The binder covers a largely hydrophobic patch of strands and loops, flanked by helices bearing charged side chains, on the inhibitor of vertebrate lysozyme from Methyloceanibacter superfactus. It is a nanobody, numbered sequentially along its chain. All structures and outcomes described here come from computational predictions of the interface, not from measurement.

Target sequence: MLAGETPPEWVTTFGATLDGPPTPTIPVPLDGETYTLGFTCKANDCEANQLYVLFAPQARDAWGMLASPEGISWLGRPNKRIQDAITDALRK

Starting nanobody: EVKLVESGGGLVQPGGSLRLSCAASGSISSLSLMGWYRQTPGKQRDLVADILSAGNTIYGDSVKGRFTISRDNTKNTVYLQMNSLKPEDTAVYYCYGKDFLSEPYWGQGTQVTVSS

Here is the predicted structure of the unmutated complex.
Amino acid sequence: MLAGETPPEWVTTFGATLDGPPTPTIPVPLDGETYTLGFTCKANDCEANQLYVLFAPQARDAWGMLASPEGISWLGRPNKRIQDAITDALRK
Amino acid sequence: EVKLVESGGGLVQPGGSLRLSCAASGSISSLSLMGWYRQTPGKQRDLVADILSAGNTIYGDSVKGRFTISRDNTKNTVYLQMNSLKPEDTAVYYCYGKDFLSEPYWGQGTQVTVSS
């Protein structure tokens, strides 16, 4: 469950039906392992509502970065290292 | 096909200000990253600033405190407010954008000239 902030309903509905990273995905090398970063967005409002989800190998853990009109929300309480892994991957 | 169109360049005196804009159009749902690079003749392009759709920013060292990047995700438009301009800021400024999976997109560039 994504703790620390109350995600929008479209995020909660999406997560309830998802058994892995959203597609499309890119690989994220981290600490000698390959994590998976997925992207999805709100239907009919994608430009303003974007969700990036990072999965540890074998889905041991998952964290989200939600970009919405209210700003950035970190889902799953990622530490600084995980937050940086997500944002660095988006810049590469 | 995505097209980036810059505007707002020009000639300004040292200490002056300019605001650059760049609008993305075409077959695109969103850009995860938008930003600005600049290039002087004979040199490689240098990062000026970039901004993620979530609002996270990076600035080049030479422009921190003087330039401010912002974006409007609903218009796929990025802005660069340039204050306290110096002659060394003279360059062609290129808009840059990237969606989650695609290679980067570049604008055609807009000239900024800072001269007394």
């Amino acid at each position: 469950m994504l703790a620390g902030e109350t995600p929008p309903e479209w995020v909660t509905t999406f997560g309830a039906t998802l058994d892995g990273p959203p597609t499309p995905t890119i690989p994220v090398p981290l600490d000698g392992e390959t994590y998976t970063l997925g992207f999805t967005c709100k239907a009919n409002d994608c430009e303003a509502n974007q969700l990036y989800v990072l999965f540890a190998p074998q889905a041991r853990d998952a964290w989200g970065m939600l970009a919405s009109p209210e700003g950035i929300s970190w889902l799953g309480r990622p530490n600084k290292r995980i937050q940086d892994a997500i944002t660095d991957a988006l810049r590469k | 096909e995505v097209k980036l169109v810059e505007s707002g360049g020009g000639l300004v005196q040292p200490g002056g200000s300019l605001r650059l804009s760049c609008a993305a159009s075409g077959s695109i749902s969103s850009l995860s990253l938008m930003g600005w690079y600049r290039q002087t003749p004979g040199k490689q392009r240098d990062l000026v600033a970039d901004i993620l759709s979530a609002g996270n920013t990076i600035y080049g060292d030479s422009v921190k405190g003087r330039f401010t990047i912002s974006r409007d995700n609903t218009k796929n438009t990025v802005y660069l407010q340039m204050n306290s301009l110096k002659p060394e800021d003279t360059a062609v400024y290129y808009c840059y954008g990237k969606d989650f999976l695609s290679e980067p997109y570049w604008g055609q560039g807009t000239q900024v000239t800072v001269s007394s």

## Round 1: I58W

For the I58W variant, predicted binding improves greatly. In CDR2, Ile58 rests against the target's Arg91, whereas tryptophan lies on the target's Ile72 and Thr87. The broad indole ring plausibly covers their nonpolar surfaces well. The pose also shifts: the binder's Leu33, Ser53 and Ala54 gain contacts while its Asp50 and Leu52 lose some, so the benefit may extend beyond the ring. This variant becomes the running best.

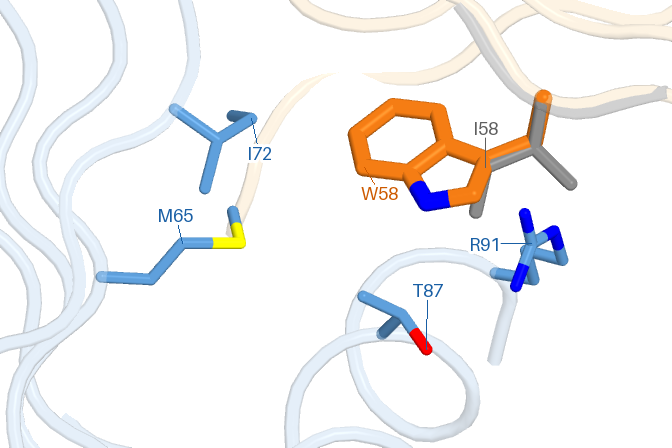
I58W near target Met65, Ile72, Thr87 and Arg91, with the old binder laid onto the new pose (old side chain gray, new orange, target residues blue). Dashes in these pictures mark polar contacts in a single prediction; the text follows the consensus of the predictions, so the two can differ.

## Round 2: F100G

If F100G is introduced, the predicted verdict is improvement. Phe100 of CDR3 spreads across the target's Pro24, Thr25, Ile26, Leu37, Gly38, Phe39 and Tyr52; glycine only grazes the last two. However, the binder's Leu101 now reaches target Leu37 and Gly38, and its Lys98 hydrogen-bonds to the backbone of target Lys92. Glycine may give the loop room and flexibility to settle, outweighing the lost contacts. F100G is carried forward.

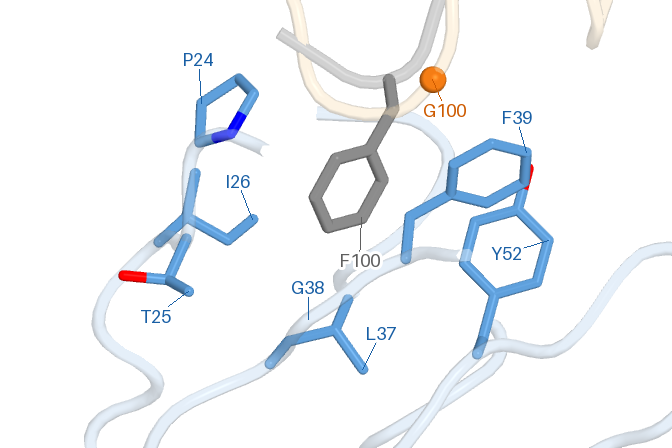
F100G beside target Pro24, Thr25, Ile26, Leu37, Gly38, Phe39 and Tyr52.

## Round 3: S53I

S53I gives a worse binder in the prediction. Ser53 of CDR2 hydrogen-bonds to the target's Gln50 and to the backbone of its Glu47. Isoleucine still touches Glu47 but makes neither bond, and the binder's neighboring Ala54 loses its backbone bond to that residue. A small polar side chain probably lets the loop approach more closely. Serine stays.

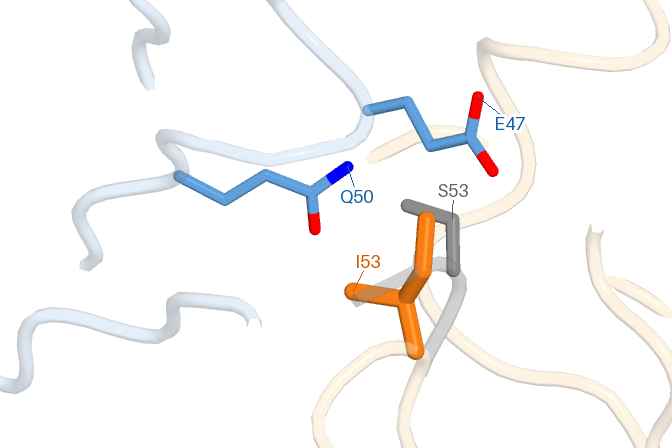
S53I with target Glu47 and Gln50.

## Round 4: I28N and S30L

Introducing I28N and S30L into CDR1 leaves predicted affinity about the same. Position 28 has no steady target contact with either side chain. Leu30 keeps serine's contact with the target's Glu47 but not its hydrogen bond, and the binder's Asn73 also lets go of Glu47. These interactions appear dispensable, though the substitutions could offset each other. Neither is kept.

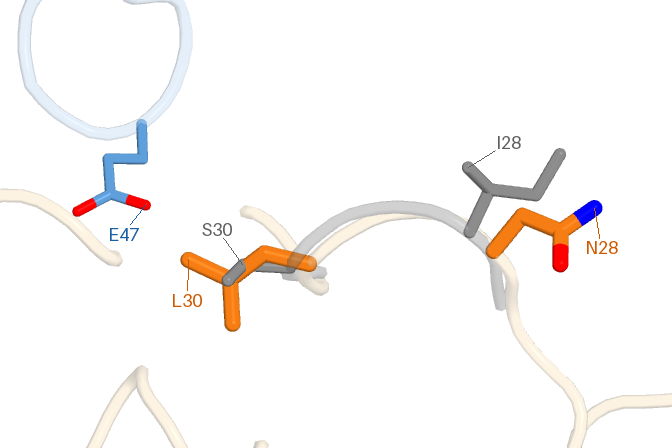
S30L and I28N, shown with target Glu47.

## Round 5: S30L

With S30L alone, the binder's modelled hold on the target is essentially unchanged. Leucine again lies against target Glu47 without a hydrogen bond, so I28N was evidently not masking a large effect. Perhaps water readily replaces that bond. The running best retains Ser30.

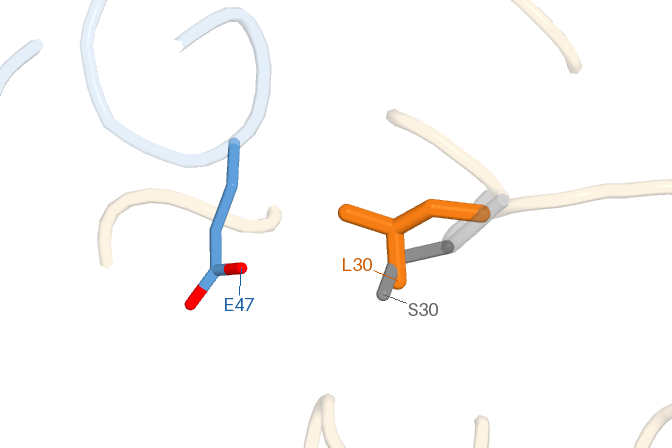
S30L next to target Glu47.

## Round 6: L101M and S102R

For the L101M and S102R variant, binding is predicted to improve. In CDR3, Leu101 contacts the target's Ile26, Leu37, Gly38, Phe39 and Tyr52. Methionine gives up Phe39 but adds Pro24, Thr25 and Leu90, its flexible chain plausibly following this hydrophobic surface better. Ser102 merely brushes target Lys92, while arginine lies against target Pro24.

The binder's Ser32 and Ala54 also gain backbone hydrogen bonds to target Gln50. This round cannot divide the credit between the substitutions, and both enter the running best.

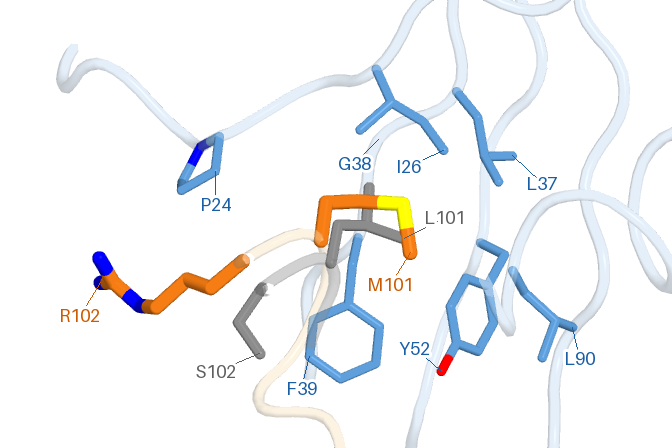
L101M and S102R with target Pro24, Ile26, Leu37, Gly38, Phe39, Tyr52 and Leu90.

## Round 7: D50Y

If D50Y is introduced, the computed verdict is severe impairment. Asp50 of CDR2 forms a salt bridge with the target's Arg91. Tyrosine removes the charge and adds bulk, either of which could disturb that pairing. The variant has no reliable docked arrangement, so its contacts cannot be read, and it is dropped.

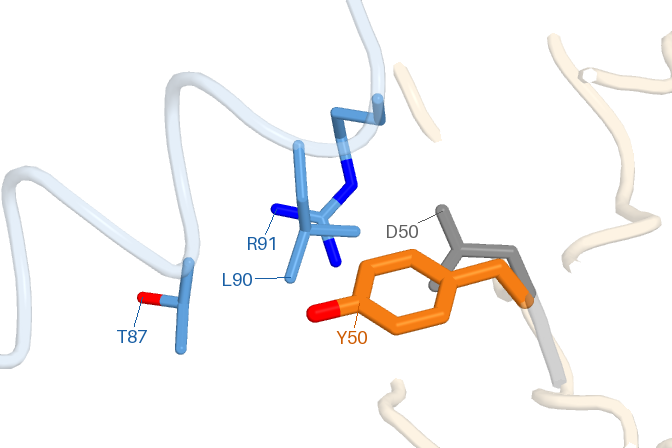
D50Y laid onto the earlier design's pose, with target Thr87, Leu90 and Arg91.

## Round 8: D50Y and P104W

D50Y with P104W gives a far worse predicted binder. Besides removing the salt-bridge partner of target Arg91, it replaces Pro104 of CDR3, which only skims target Lys92. Again the complex cannot be placed with confidence. Tryptophan does not compensate for Tyr50, and its own effect remains unknown. Neither substitution is kept.

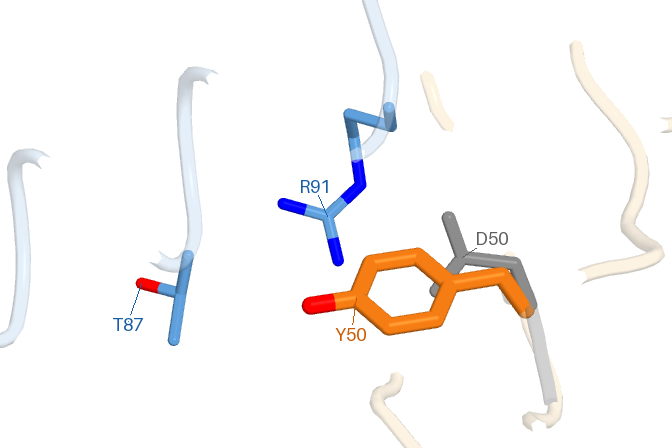
D50Y laid onto the earlier design's pose, with target Thr87 and Arg91.

## Round 9: N56I and Y96S

Introducing N56I and Y96S keeps computed affinity roughly level. Asn56 of CDR2 hydrogen-bonds to the backbone of target Ser68 and touches Ile72; isoleucine trades that bond for contact with target Gly71. Tyr96 of CDR3 leans on target Arg91 and bonds to its backbone, whereas serine makes no lasting contact.

The binder's Trp58 also loses target Met65 and Ile72, while its Met101 gains target Phe39. The contacts do not explain why these losses cost so little. The running best stands.

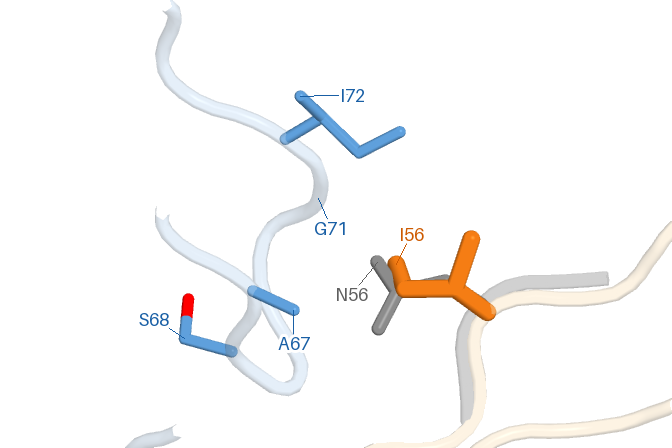
N56I among target Ala67, Ser68, Gly71 and Ile72.

## Round 10: L33N

In the L33N variant, the predicted hold on the target is much weaker. Leu33 of CDR1 sits against the target's Leu90 and Arg91; with asparagine, no dependable pose emerges. Though similar in size, the amide is polar and probably ill suited to burial against a leucine and an arginine's hydrocarbon stem. Leucine stays.

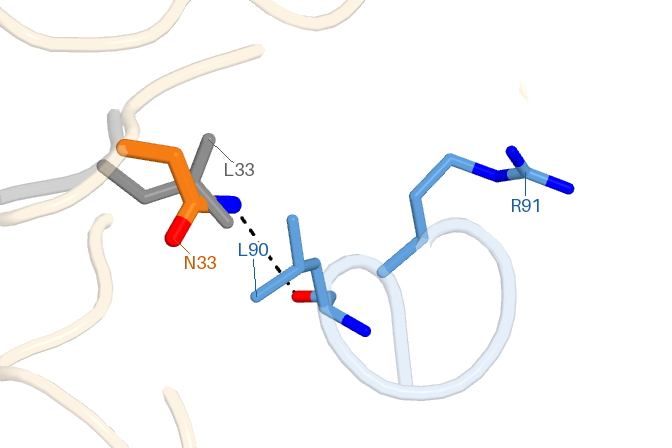
L33N with target Leu90 and Arg91.

## Round 11: R102N

For the R102N variant, binding probably persists about unchanged. Asparagine keeps only a faint touch on target Pro24, where arginine rests, and the backbone bonds from the binder's Ser32 and Ala54 to target Gln50 disappear. Arginine thus seems unnecessary, which points to Met101 as the likelier source of the gain in round 6. The running best keeps Arg102.

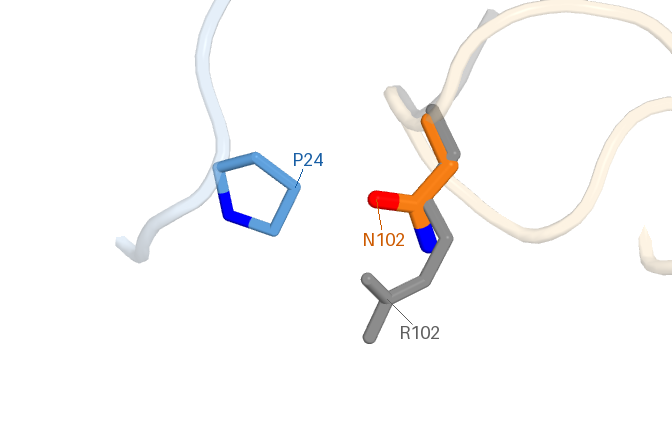
R102N beside target Pro24.

## Round 12: D50E

If D50E is introduced, the prediction is a large impairment. Glutamate preserves the salt bridge to target Arg91 and also presses against that residue. The binder's Ser32 and Ala54 lose their bonds to target Gln50, but that loss was tolerated in round 11, so the contacts leave the decline unexplained. The extra methylene may upset a tight fit; charge alone appears insufficient. Aspartate stays.

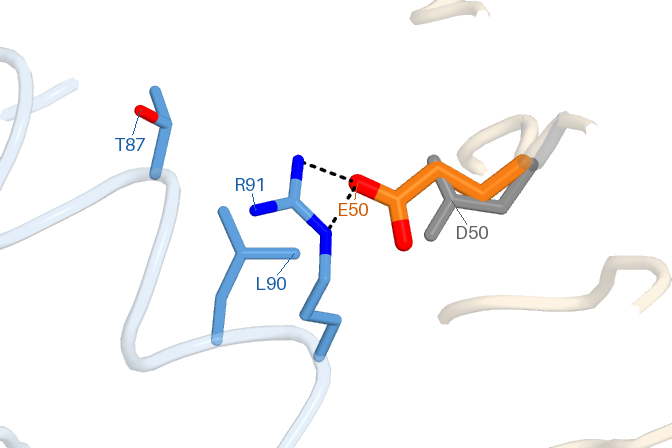
D50E with target Thr87, Leu90 and Arg91.

## Round 13: K98L

K98L yields a much poorer binder in the model, with no trustworthy placement on the target. Lys98 of CDR3 runs along the target's Leu90, Arg91 and Lys92 and hydrogen-bonds to the Lys92 backbone. Leucine is shorter and lacks the amino group, so it presumably cannot supply both the reach and the polar bond. It is not adopted.

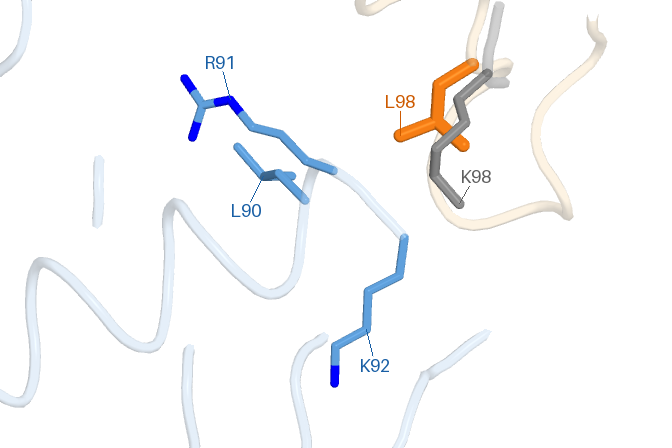
K98L with target Leu90, Arg91 and Lys92.

## Round 14: D50F

Introducing D50F sharply lowers predicted affinity. Phenylalanine cannot form aspartate's salt bridge with target Arg91, and the pose becomes uncertain. Together with tyrosine and glutamate, this suggests that the site needs a short acidic side chain. The running best is unchanged.

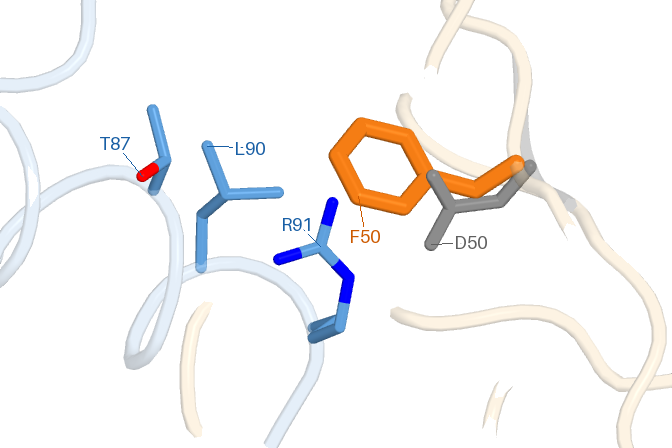
D50F laid onto the earlier design's pose, with target Thr87, Leu90 and Arg91.

## Round 15: S53H

In the S53H variant, the computed hold is far weaker. Histidine touches target Glu47 but loses serine's bonds to its backbone and to target Gln50. The binder's Ala54 also parts from target Glu47 and Ala48. Although histidine can hydrogen-bond, its ring is probably too large for this close approach. It is discarded.

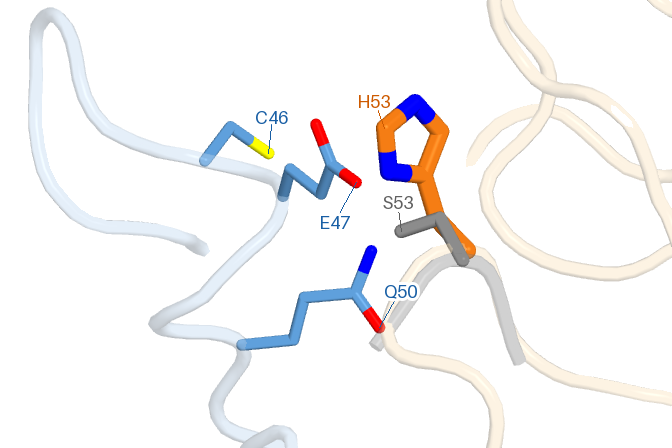
S53H with target Cys46, Glu47 and Gln50.

## Round 16: S53E and G100K

For the S53E and G100K variant, predicted binding deteriorates greatly. Glu53 keeps a bond to target Gln50 but loses the one to the Glu47 backbone, and brings its negative charge close to that glutamate. Lys100 contacts target Thr23 and Phe39, where glycine only grazes Phe39. Charge repulsion and renewed bulk in CDR3 are both plausible causes, and they cannot be separated here. Neither substitution is kept.

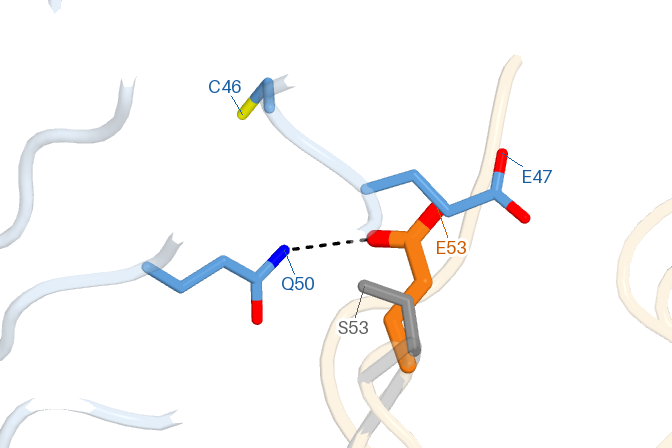
S53E with target Cys46, Glu47 and Gln50.

## What the target favors

The best design overall comes from round 6 and carries I58W, F100G, L101M and S102R. It is predicted to bind far better than the starting nanobody, with a confidently modelled interface.

Final nanobody: EVKLVESGGGLVQPGGSLRLSCAASGSISSLSLMGWYRQTPGKQRDLVADILSAGNTWYGDSVKGRFTISRDNTKNTVYLQMNSLKPEDTAVYYCYGKDGMREPYWGQGTQVTVSS

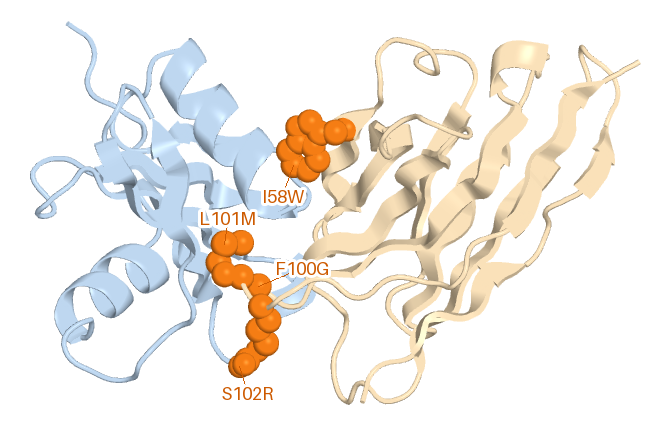
The final complex, with the target pale blue, the binder pale orange and side chains that differ from the start as orange spheres.

The predictions favor a binder that meets the target's Leu90 to Lys92 stretch with hydrophobic Leu33, short acidic Asp50 and long basic Lys98. They favor small, hydrogen-bonding Ser53 against the target's Glu47 and Gln50, and a broad aromatic Trp58 over its Met65, Ile72 and Thr87. On the hydrophobic surface around the target's Ile26, Leu37 and Tyr52, they favor Gly100 followed by a flexible nonpolar residue such as Met101.

Binder positions 28, 30 and 102 appear tolerant of the changes tried, as do 56 and 96 when changed together. The predictions argue against enlarging positions 50 or 53, putting a polar amide at 33, or exchanging the lysine at 98 for a shorter hydrophobic side chain.